# Shaping a minibinder to a DUF6876 domain

A protein surface that mixes charged, polar and nonpolar groups poses a problem of balance: a binder must cover the nonpolar groups while compensating any polar ones that it cuts off from water. The target here, a DUF6876 domain-containing protein from Bacteroidota, presented such a surface.

Target sequence: MRNANHYFGSHNGSENFYCHKPSLILYTDGVKELAEGCSAYWLIDLIISHQCHRDINLERFQVWDLKRVQDNVFTILATDGNHNEVTSQEIPFSDFPYDLATVWLVDGCLMLPSEY

The starting design was a 73-residue helical minibinder with no reliably predicted position on the target.

Starting sequence: MSLLEKILKLIEKAKKSNDPDLQDTYEFLKDYVENHNEEQLYYIKNYVDPLYEYLFEEGEGDGEEFFAERFRR

Co-folded model of the target and the binder:
């Protein structure tokens, strides 16, 4: 399986932060490069949209794992960093080029695990 | 009600609002519908459904409280 984080994993911190509207959730250089390189701003939108559910938004540390199931069908799983599921969503179609990707949401900022 | 129908109603209500958060929502949803097919609208379902419920079903006035309570600023 091809993991997107392998190709974007050189980010060890972020020099800039970018703001997603209308949520005002921030994202790092690494997340921006992942989104642009994979045409995956939809993934940012999807993660942020789940924060509209208060029980999800109350989790200050969230691990979001995108995984290809078959062909263009994906799943995304959010956990609390202790392998406890917070939520999941089926993605019936995506042209995301890799089989796996992980993004963390930490206190209102999306980042790659390498940038923590 | 379909997801598209909810989005169109949100766009109409947000367009008329003086609330900065709803104006940002209007611009976001308008651009989203213009650049995505119907199947892709599912990506933002968890944004659309709670906001629609808040604005049309719970009787709350504007988006300020919705965004403050759901997004940490």
């Amino acid at each position: 399986m091809r993991n997107a984080n392998h190709y974007f994993g050189s980010h060890n911190g972020s020099e800039n932060f970018y703001c997603h509207k209308p949520s005002l959730i921030l994202y790092t250089d690494g997340v921006k490069e992942l989104a642009e390189g994979c045409s995956a701003y939809w993934l940012i939108d999807l993660i942020i949209s789940h924060q509209c559910h208060r029980d999800i938004n109350l989790e200050r540390f969230q691990v979001w794992d995108l995984k290809r199931v078959q062909d263009n069908v994906f799943t995304i799983l959010a956990t609390d960093g202790n392998h406890n599921e917070v939520t999941s969503q089926e993605i019936p179609f995506s042209d995301f080029p890799y089989d796996l990707a992980t993004v963390w949401l930490v206190d209102g900022c999306l980042m790659l695990p390498s940038e923590y | 009600m379909s997801l598209l129908e909810k989005i169109l109603k949100l766009i109409e209500k947000a367009k008329k609002s003086n609330d900065p958060d709803l104006q940002d929502t209007y611009e976001f949803l308008k651009d989203y519908v213009e650049n995505h097919n119907e199947e892709q609208l599912y990506y933002i379902k968890n944004y659309v459904d709670p906001l629609y419920e808040y604005l049309f079903e719970e009787g709350e006035g504007d988006g300020e409280e919705f965004f403050a309570e759901r997004f940490r600023r």

All structures and effects on binding described here came from computational prediction, and none from laboratory measurement. Each variant was made from, and compared with, the best design up to that point, called the parent sequence.

## The binder's helices and C-terminal tail

In silico, the affinity of the variant with F71→Y, in binder helix 4, was on par with that of the parent sequence, which was retained. The substitution added a hydroxyl to an aromatic ring, but neither form could be placed reliably on the target.

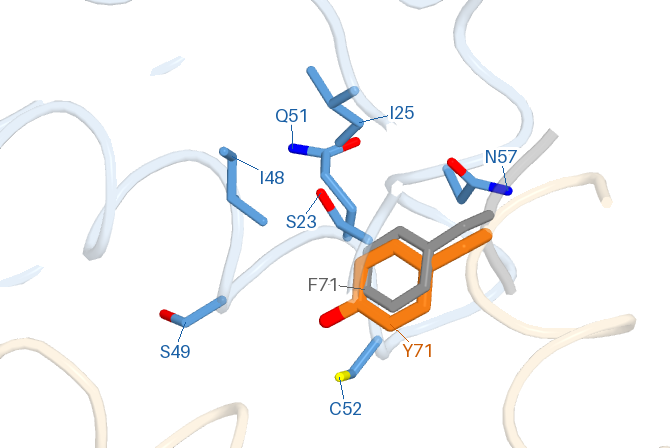
Binder F71→Y with target S23, I25, I48, Q51 and C52, showing the old side chain in gray, the new in orange and target residues in blue. Only one of the repeated predictions is pictured each time, with dashes for its possible hydrogen bonds; a bond that most other predictions lack is treated as absent in the text.

With Y42→I and Y43→F in helix 3 and R73→L in the tail, the binder was expected to bind more weakly than the parent sequence. All three substitutions removed polar groups, but the binding position remained uncertain, so no contact could account for the decline.

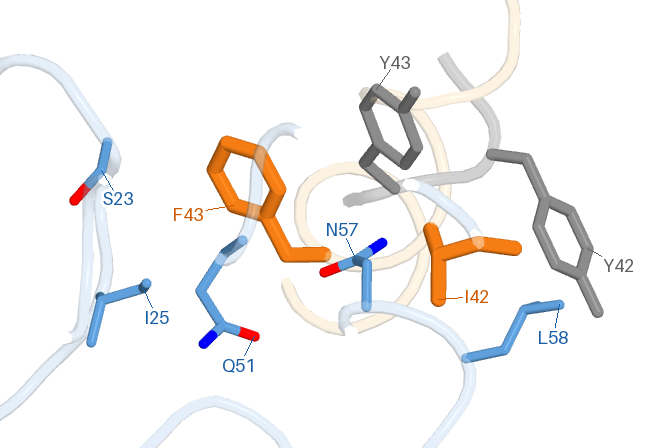
Binder Y43→F and Y42→I with target S23, I25, Q51, N57 and L58, the parent overlaid on the variant's pose.

When F28→V in helix 2 was combined with R70→L in helix 4 and R73→P in the tail, predicted binding went down. An aromatic ring and two positive charges were lost together, and without a dependable complex their roles could not be read.

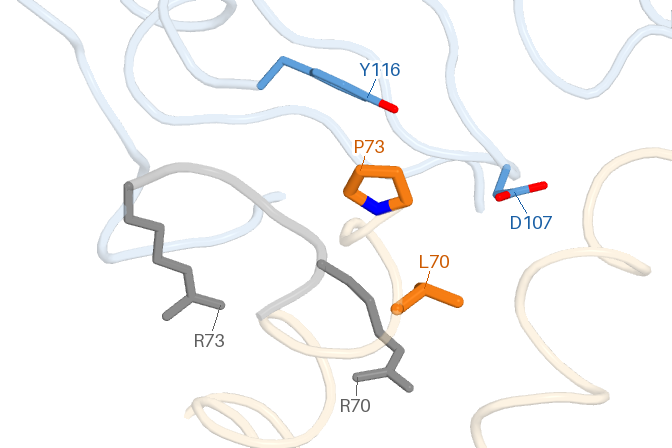
Binder R70→L and R73→P with target D107 and Y116, the parent overlaid on the variant's pose.

The model estimated that E39→D and Y42→Q in helix 3, with R72→A in the tail, diminished binding. Each side chain became smaller, but there was again no settled interface to explain the result.

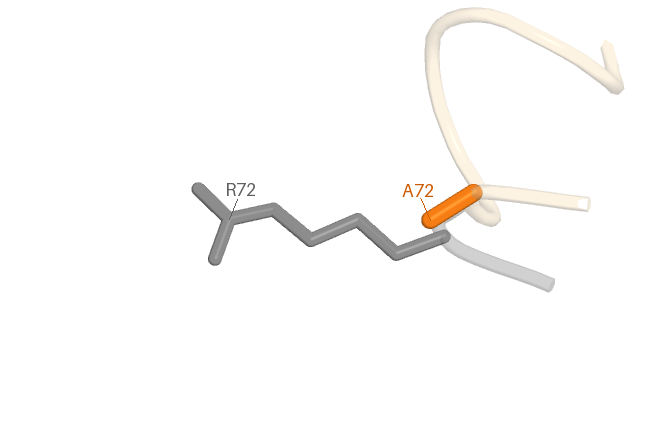
Binder R72→A, the parent overlaid on the variant's pose, with no target residue near enough to draw.

The computed verdict on N46→L in helix 3, with F66→I and F71→Y in helix 4, was reduced binding. Since F71→Y alone had been neutral, the other substitutions were the likelier causes, although no trustworthy contacts were available to confirm this.

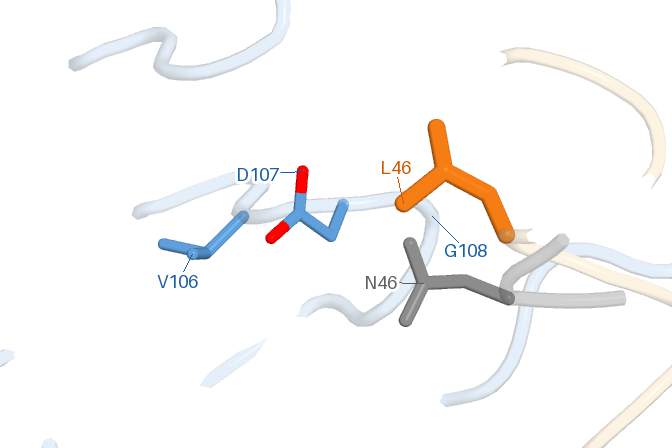
Binder N46→L with target V106, D107 and G108, the parent overlaid on the variant's pose.

I read N46→T in helix 3, with E69→D in helix 4, as a predicted loss for binding. Threonine and aspartate both suit helices rather poorly, but the binder's placement was still unresolved and the cause remained open.

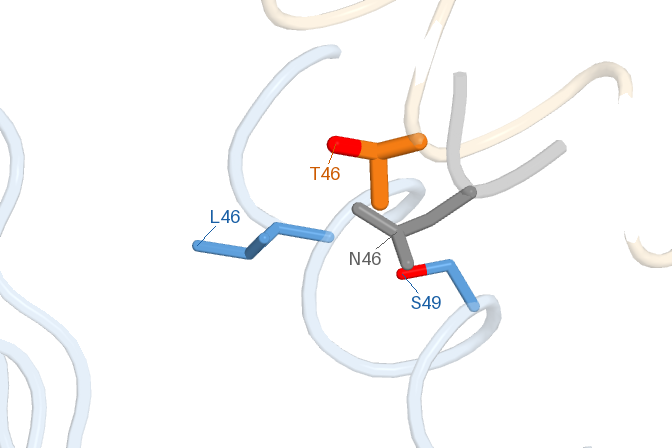
Binder N46→T with target L46 and S49, the parent overlaid on the variant's pose.

## The middle of helix 3

With Q40→E and N46→P, both in helix 3, affinity in silico improved greatly, and this variant became the parent sequence. The binder now took up a well-defined position. Its P46 lay against target S49, H50 and H53, whereas its E40 made no lasting contact with the target. Proline offers a compact nonpolar ring and can bend a helix, either of which may have improved the fit, but neither substitution was tested alone.

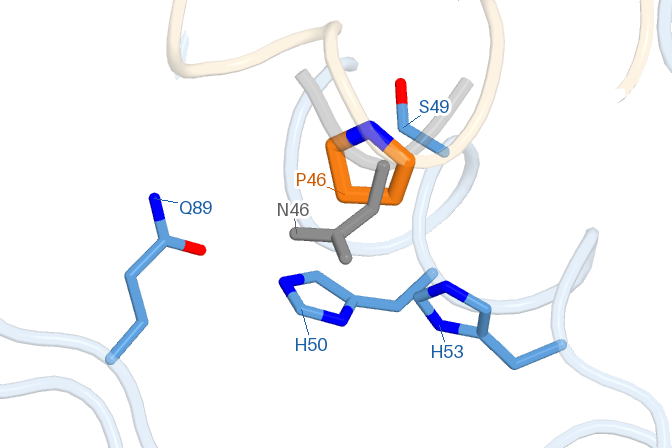
Binder N46→P with target S49, H50, H53 and Q89.

The variant with Y42→N, in the same helix, was expected to bind far more weakly than the parent sequence. Both side chains only grazed target Q89, so local contacts did not explain the loss. Farther away, binder F71 lost contact with target I48, suggesting that the tyrosine helped to hold the binder in shape.

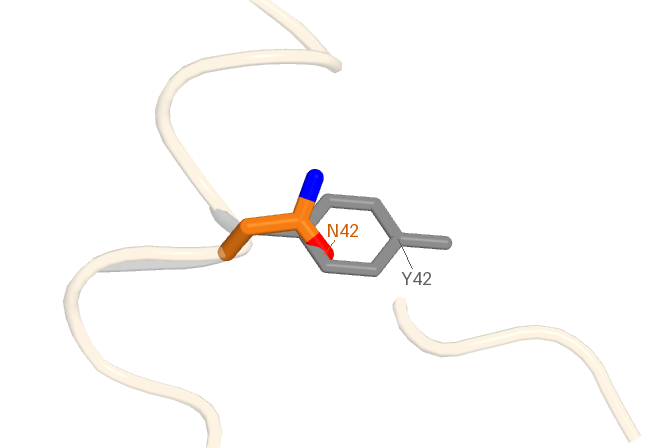
Binder Y42→N, with no target residue near enough to draw.

## The faces around target P22 and C52

With D24→L and F28→Y in helix 2, predicted binding went down sharply. Binder L24 met target K21 and P22 as the aspartate had, though without a negative charge beside the lysine. Binder F28 had rested on target P22 and D45, whereas the tyrosine lay against H20 and P22 and hydrogen-bonded to D45. Meanwhile, binder F71 left target I48, and binder R72 lost its hydrogen bond to the target P22 backbone. The new bond may have come at the expense of the wider fit.

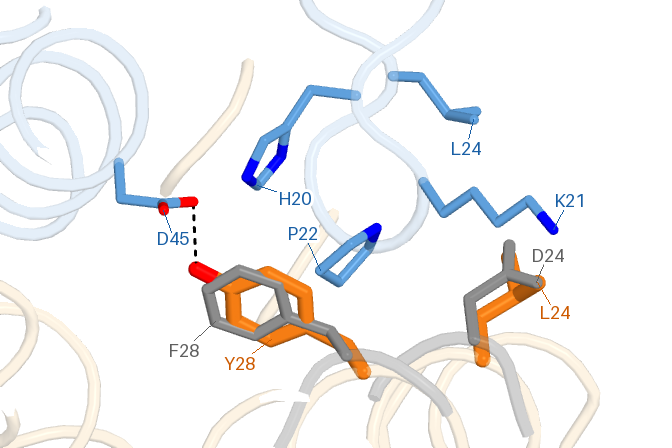
Binder F28→Y and D24→L with target H20, K21, P22, L24 and D45.

The model estimated that R70→Y and F71→R in helix 4, with R73→E in the tail, greatly diminished binding. In the parent sequence, R70 had lain against target C52 and hydrogen-bonded to its backbone and to target N57, while R73 merely brushed the target. Binder F71 had nestled among target S23, I48, Q51 and C52. The variant had no dependable placement, plausibly because a charge had replaced that sheltered ring, although any of the three substitutions could have contributed.

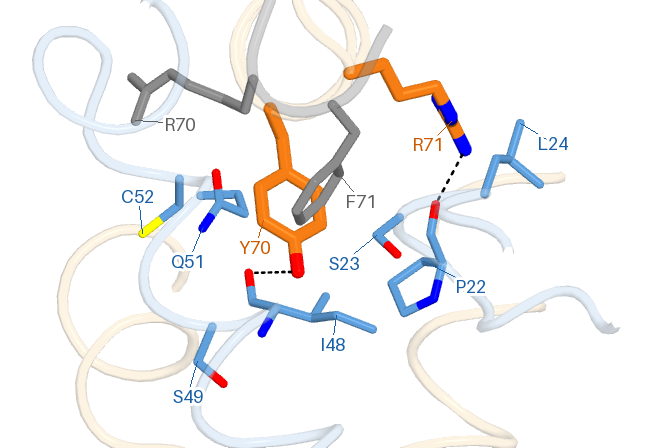
Binder R70→Y and F71→R with target S23, I48, Q51 and C52.

The computed verdict on Y47→F, in helix 3, was improved binding, and the substitution was carried forward. Both rings contacted target P22, S49 and C52. As only the hydroxyl had been removed, the gain probably reflected the cost of burying a polar group without a good hydrogen-bonding partner.

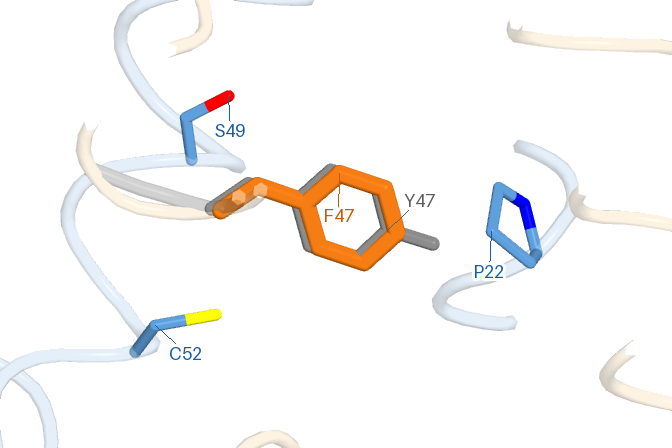
Binder Y47→F with target P22, S49 and C52.

I took D24→A, in helix 2, to be a loss for predicted binding. Alanine still touched target P22 but no longer reached K21. Aspartate's greater reach, and perhaps its charge near the lysine, therefore seemed useful.

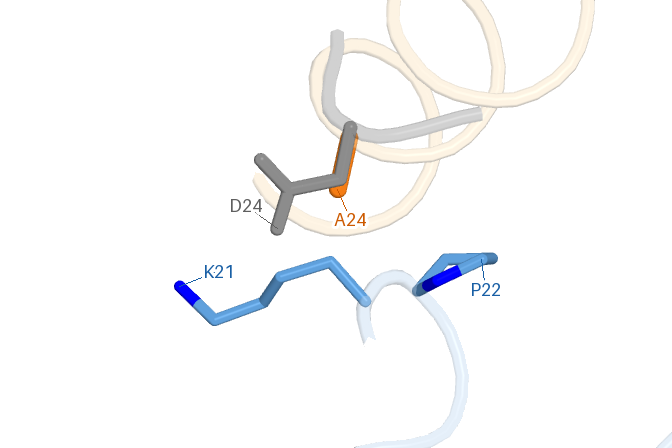
Binder D24→A with target K21 and P22.

## The target's P92 loop and the surrounding interface

For the variant with L10→I in helix 1 and E39→Q in helix 3, affinity in silico declined relative to the parent sequence. Binder position 10 made no persistent target contact in either form, and position 39 stayed against target P92. The contacts thus offered no explanation, though a β-branched isoleucine might have disturbed the binder's own fold.

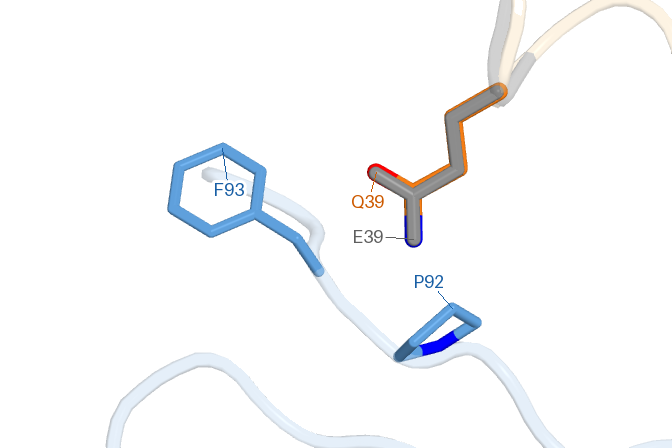
Binder E39→Q with target P92 and F93.

The variant carrying F67→W and R70→Y, both in helix 4, was expected to bind far more weakly. Binder F67 had rested on target P22 and R70 on target C52, but the variant could no longer be positioned with confidence. Two bulky new rings may have crowded this face. R70→Y had now accompanied two such collapses, though never alone.

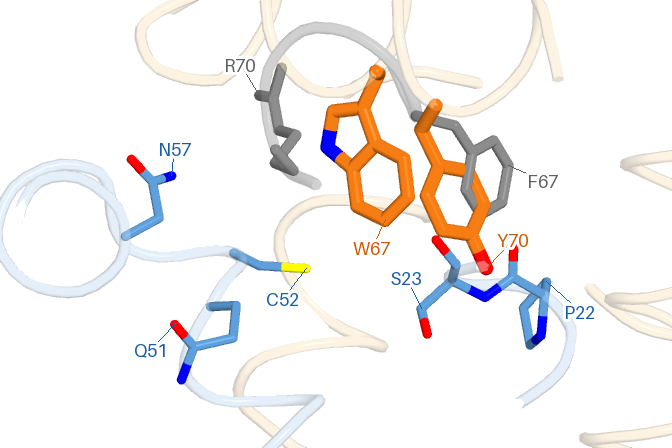
Binder R70→Y and F67→W with target P22, S23, Q51, C52 and N57, the variant overlaid on the parent's pose.

With D21→Y in helix 2, P50→A in helix 3 and R70→N in helix 4, predicted binding stayed about level, and the parent sequence was kept. Binder D21 had only skimmed target P22, whereas Y21 lay against target L24. Binder A50 met target C52 more fully than the proline had, and N70 preserved the arginine's contact with that cysteine.

New hydrogen bonds joined binder Y32 to target D45, and the binder backbone at I44 and F47 to target S49. However, binder D24 lost target K21, and binder Y43 lost both target I91 and its hydrogen bond to the target F93 backbone. Gains and losses apparently cancelled.

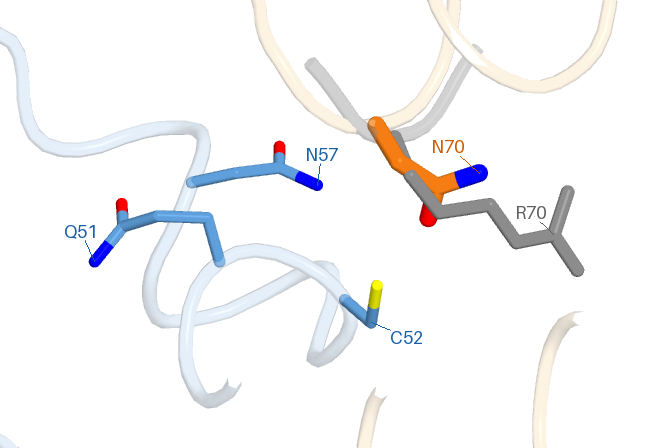
Binder R70→N with target Q51, C52 and N57.

## Helix 2 and the turn into helix 3

The model estimated that D24→E and T25→A in helix 2, with E39→Q in helix 3, greatly diminished binding. Binder E24 still met target K21 and P22, and A25 still met P22, but position 39 slipped from resting on target P92 to grazing P92 and F93. These modest shifts did not fully explain so large a loss. Conserving the charge at position 24 was evidently no guarantee of fit.

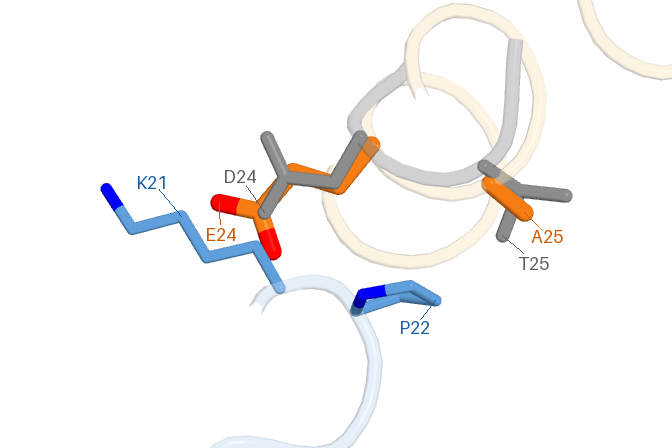
Binder D24→E and T25→A with target K21 and P22.

The computed verdict on H36→Y, in the loop before helix 3, with E39→Q and F56→I within that helix, was improved binding, and all three entered the parent sequence. Their own contacts hardly changed: position 36 brushed target W42, position 39 lay on target P92, and position 56 had no stable target partner. Elsewhere, hydrogen bonds appeared from binder Y32 to target D45 and from binder R73 to the backbone of target P22 and S23, suggesting a subtle reseating. No single substitution could be credited, and E39→Q had also occurred in two poorer variants.

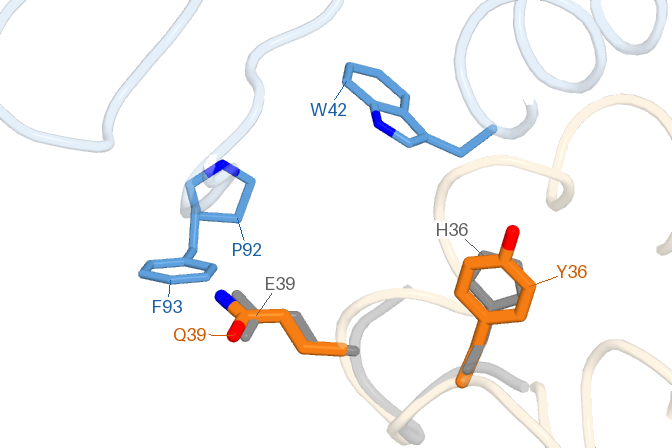
Binder E39→Q and H36→Y with target W42, P92 and F93.

I read F28→K, in helix 2, as a large loss for predicted binding. The phenylalanine had covered target P22 and D45, and with lysine the binder had no reliable position. Although a lysine might in principle pair with that aspartate, the site seemed to depend more on a broad, flat ring against the proline.

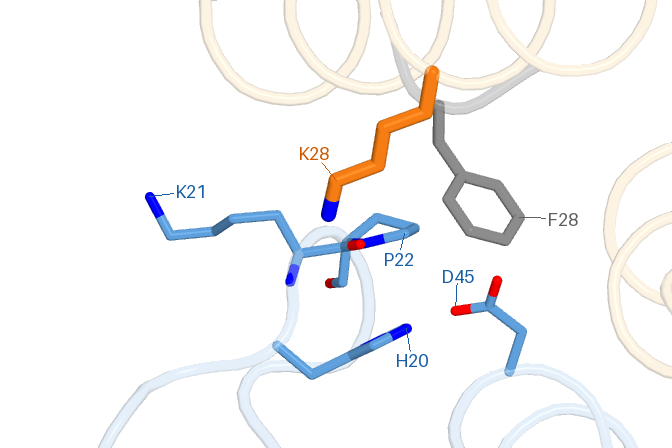
Binder F28→K with target H20, K21, P22 and D45, the variant overlaid on the parent's pose.

## The interface as a whole

The best design carried H36→Y, E39→Q, Q40→E, N46→P, Y47→F and F56→I. It had a confidently modelled interface and was predicted to bind far better than the starting design.

Final sequence: MSLLEKILKLIEKAKKSNDPDLQDTYEFLKDYVENYNEQELYYIKPFVDPLYEYLIEEGEGDGEEFFAERFRR

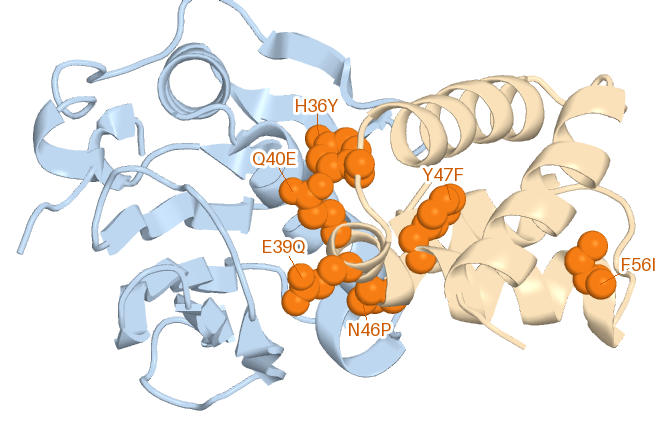
The final complex, with the target in pale blue, the binder in pale orange and side chains that differ from the start as orange spheres.

The predictions favored a nonpolar, aromatic center. Binder F28, F47 and F67 gathered around target P22, while binder F47, F66 and F71 covered target C52, with F71 also reaching target I25 and I48. Phenylalanine was preferred to tyrosine at position 47 and to lysine at 28. Proline at 46, introduced together with glutamate at 40, fitted against target S49, H50 and H53. Single substitutions also supported keeping aspartate at 24 and tyrosine at 42, despite the latter's scant contact.

Polar groups with specific partners completed the modelled interface, although their individual contributions were not isolated. Binder Y32 hydrogen-bonded to target D45, binder Y43 to the target F93 backbone, and binder R70, R72 and R73 to the target backbone at C52, N57, P22 and S23. Binder E69 formed a salt bridge with target R54.

The predictions argued against replacing a central ring with a charged side chain and, less conclusively, against bulkier rings at binder positions 67 and 70. They also gave no advantage to new hydrogen bonds gained at the cost of established contacts elsewhere.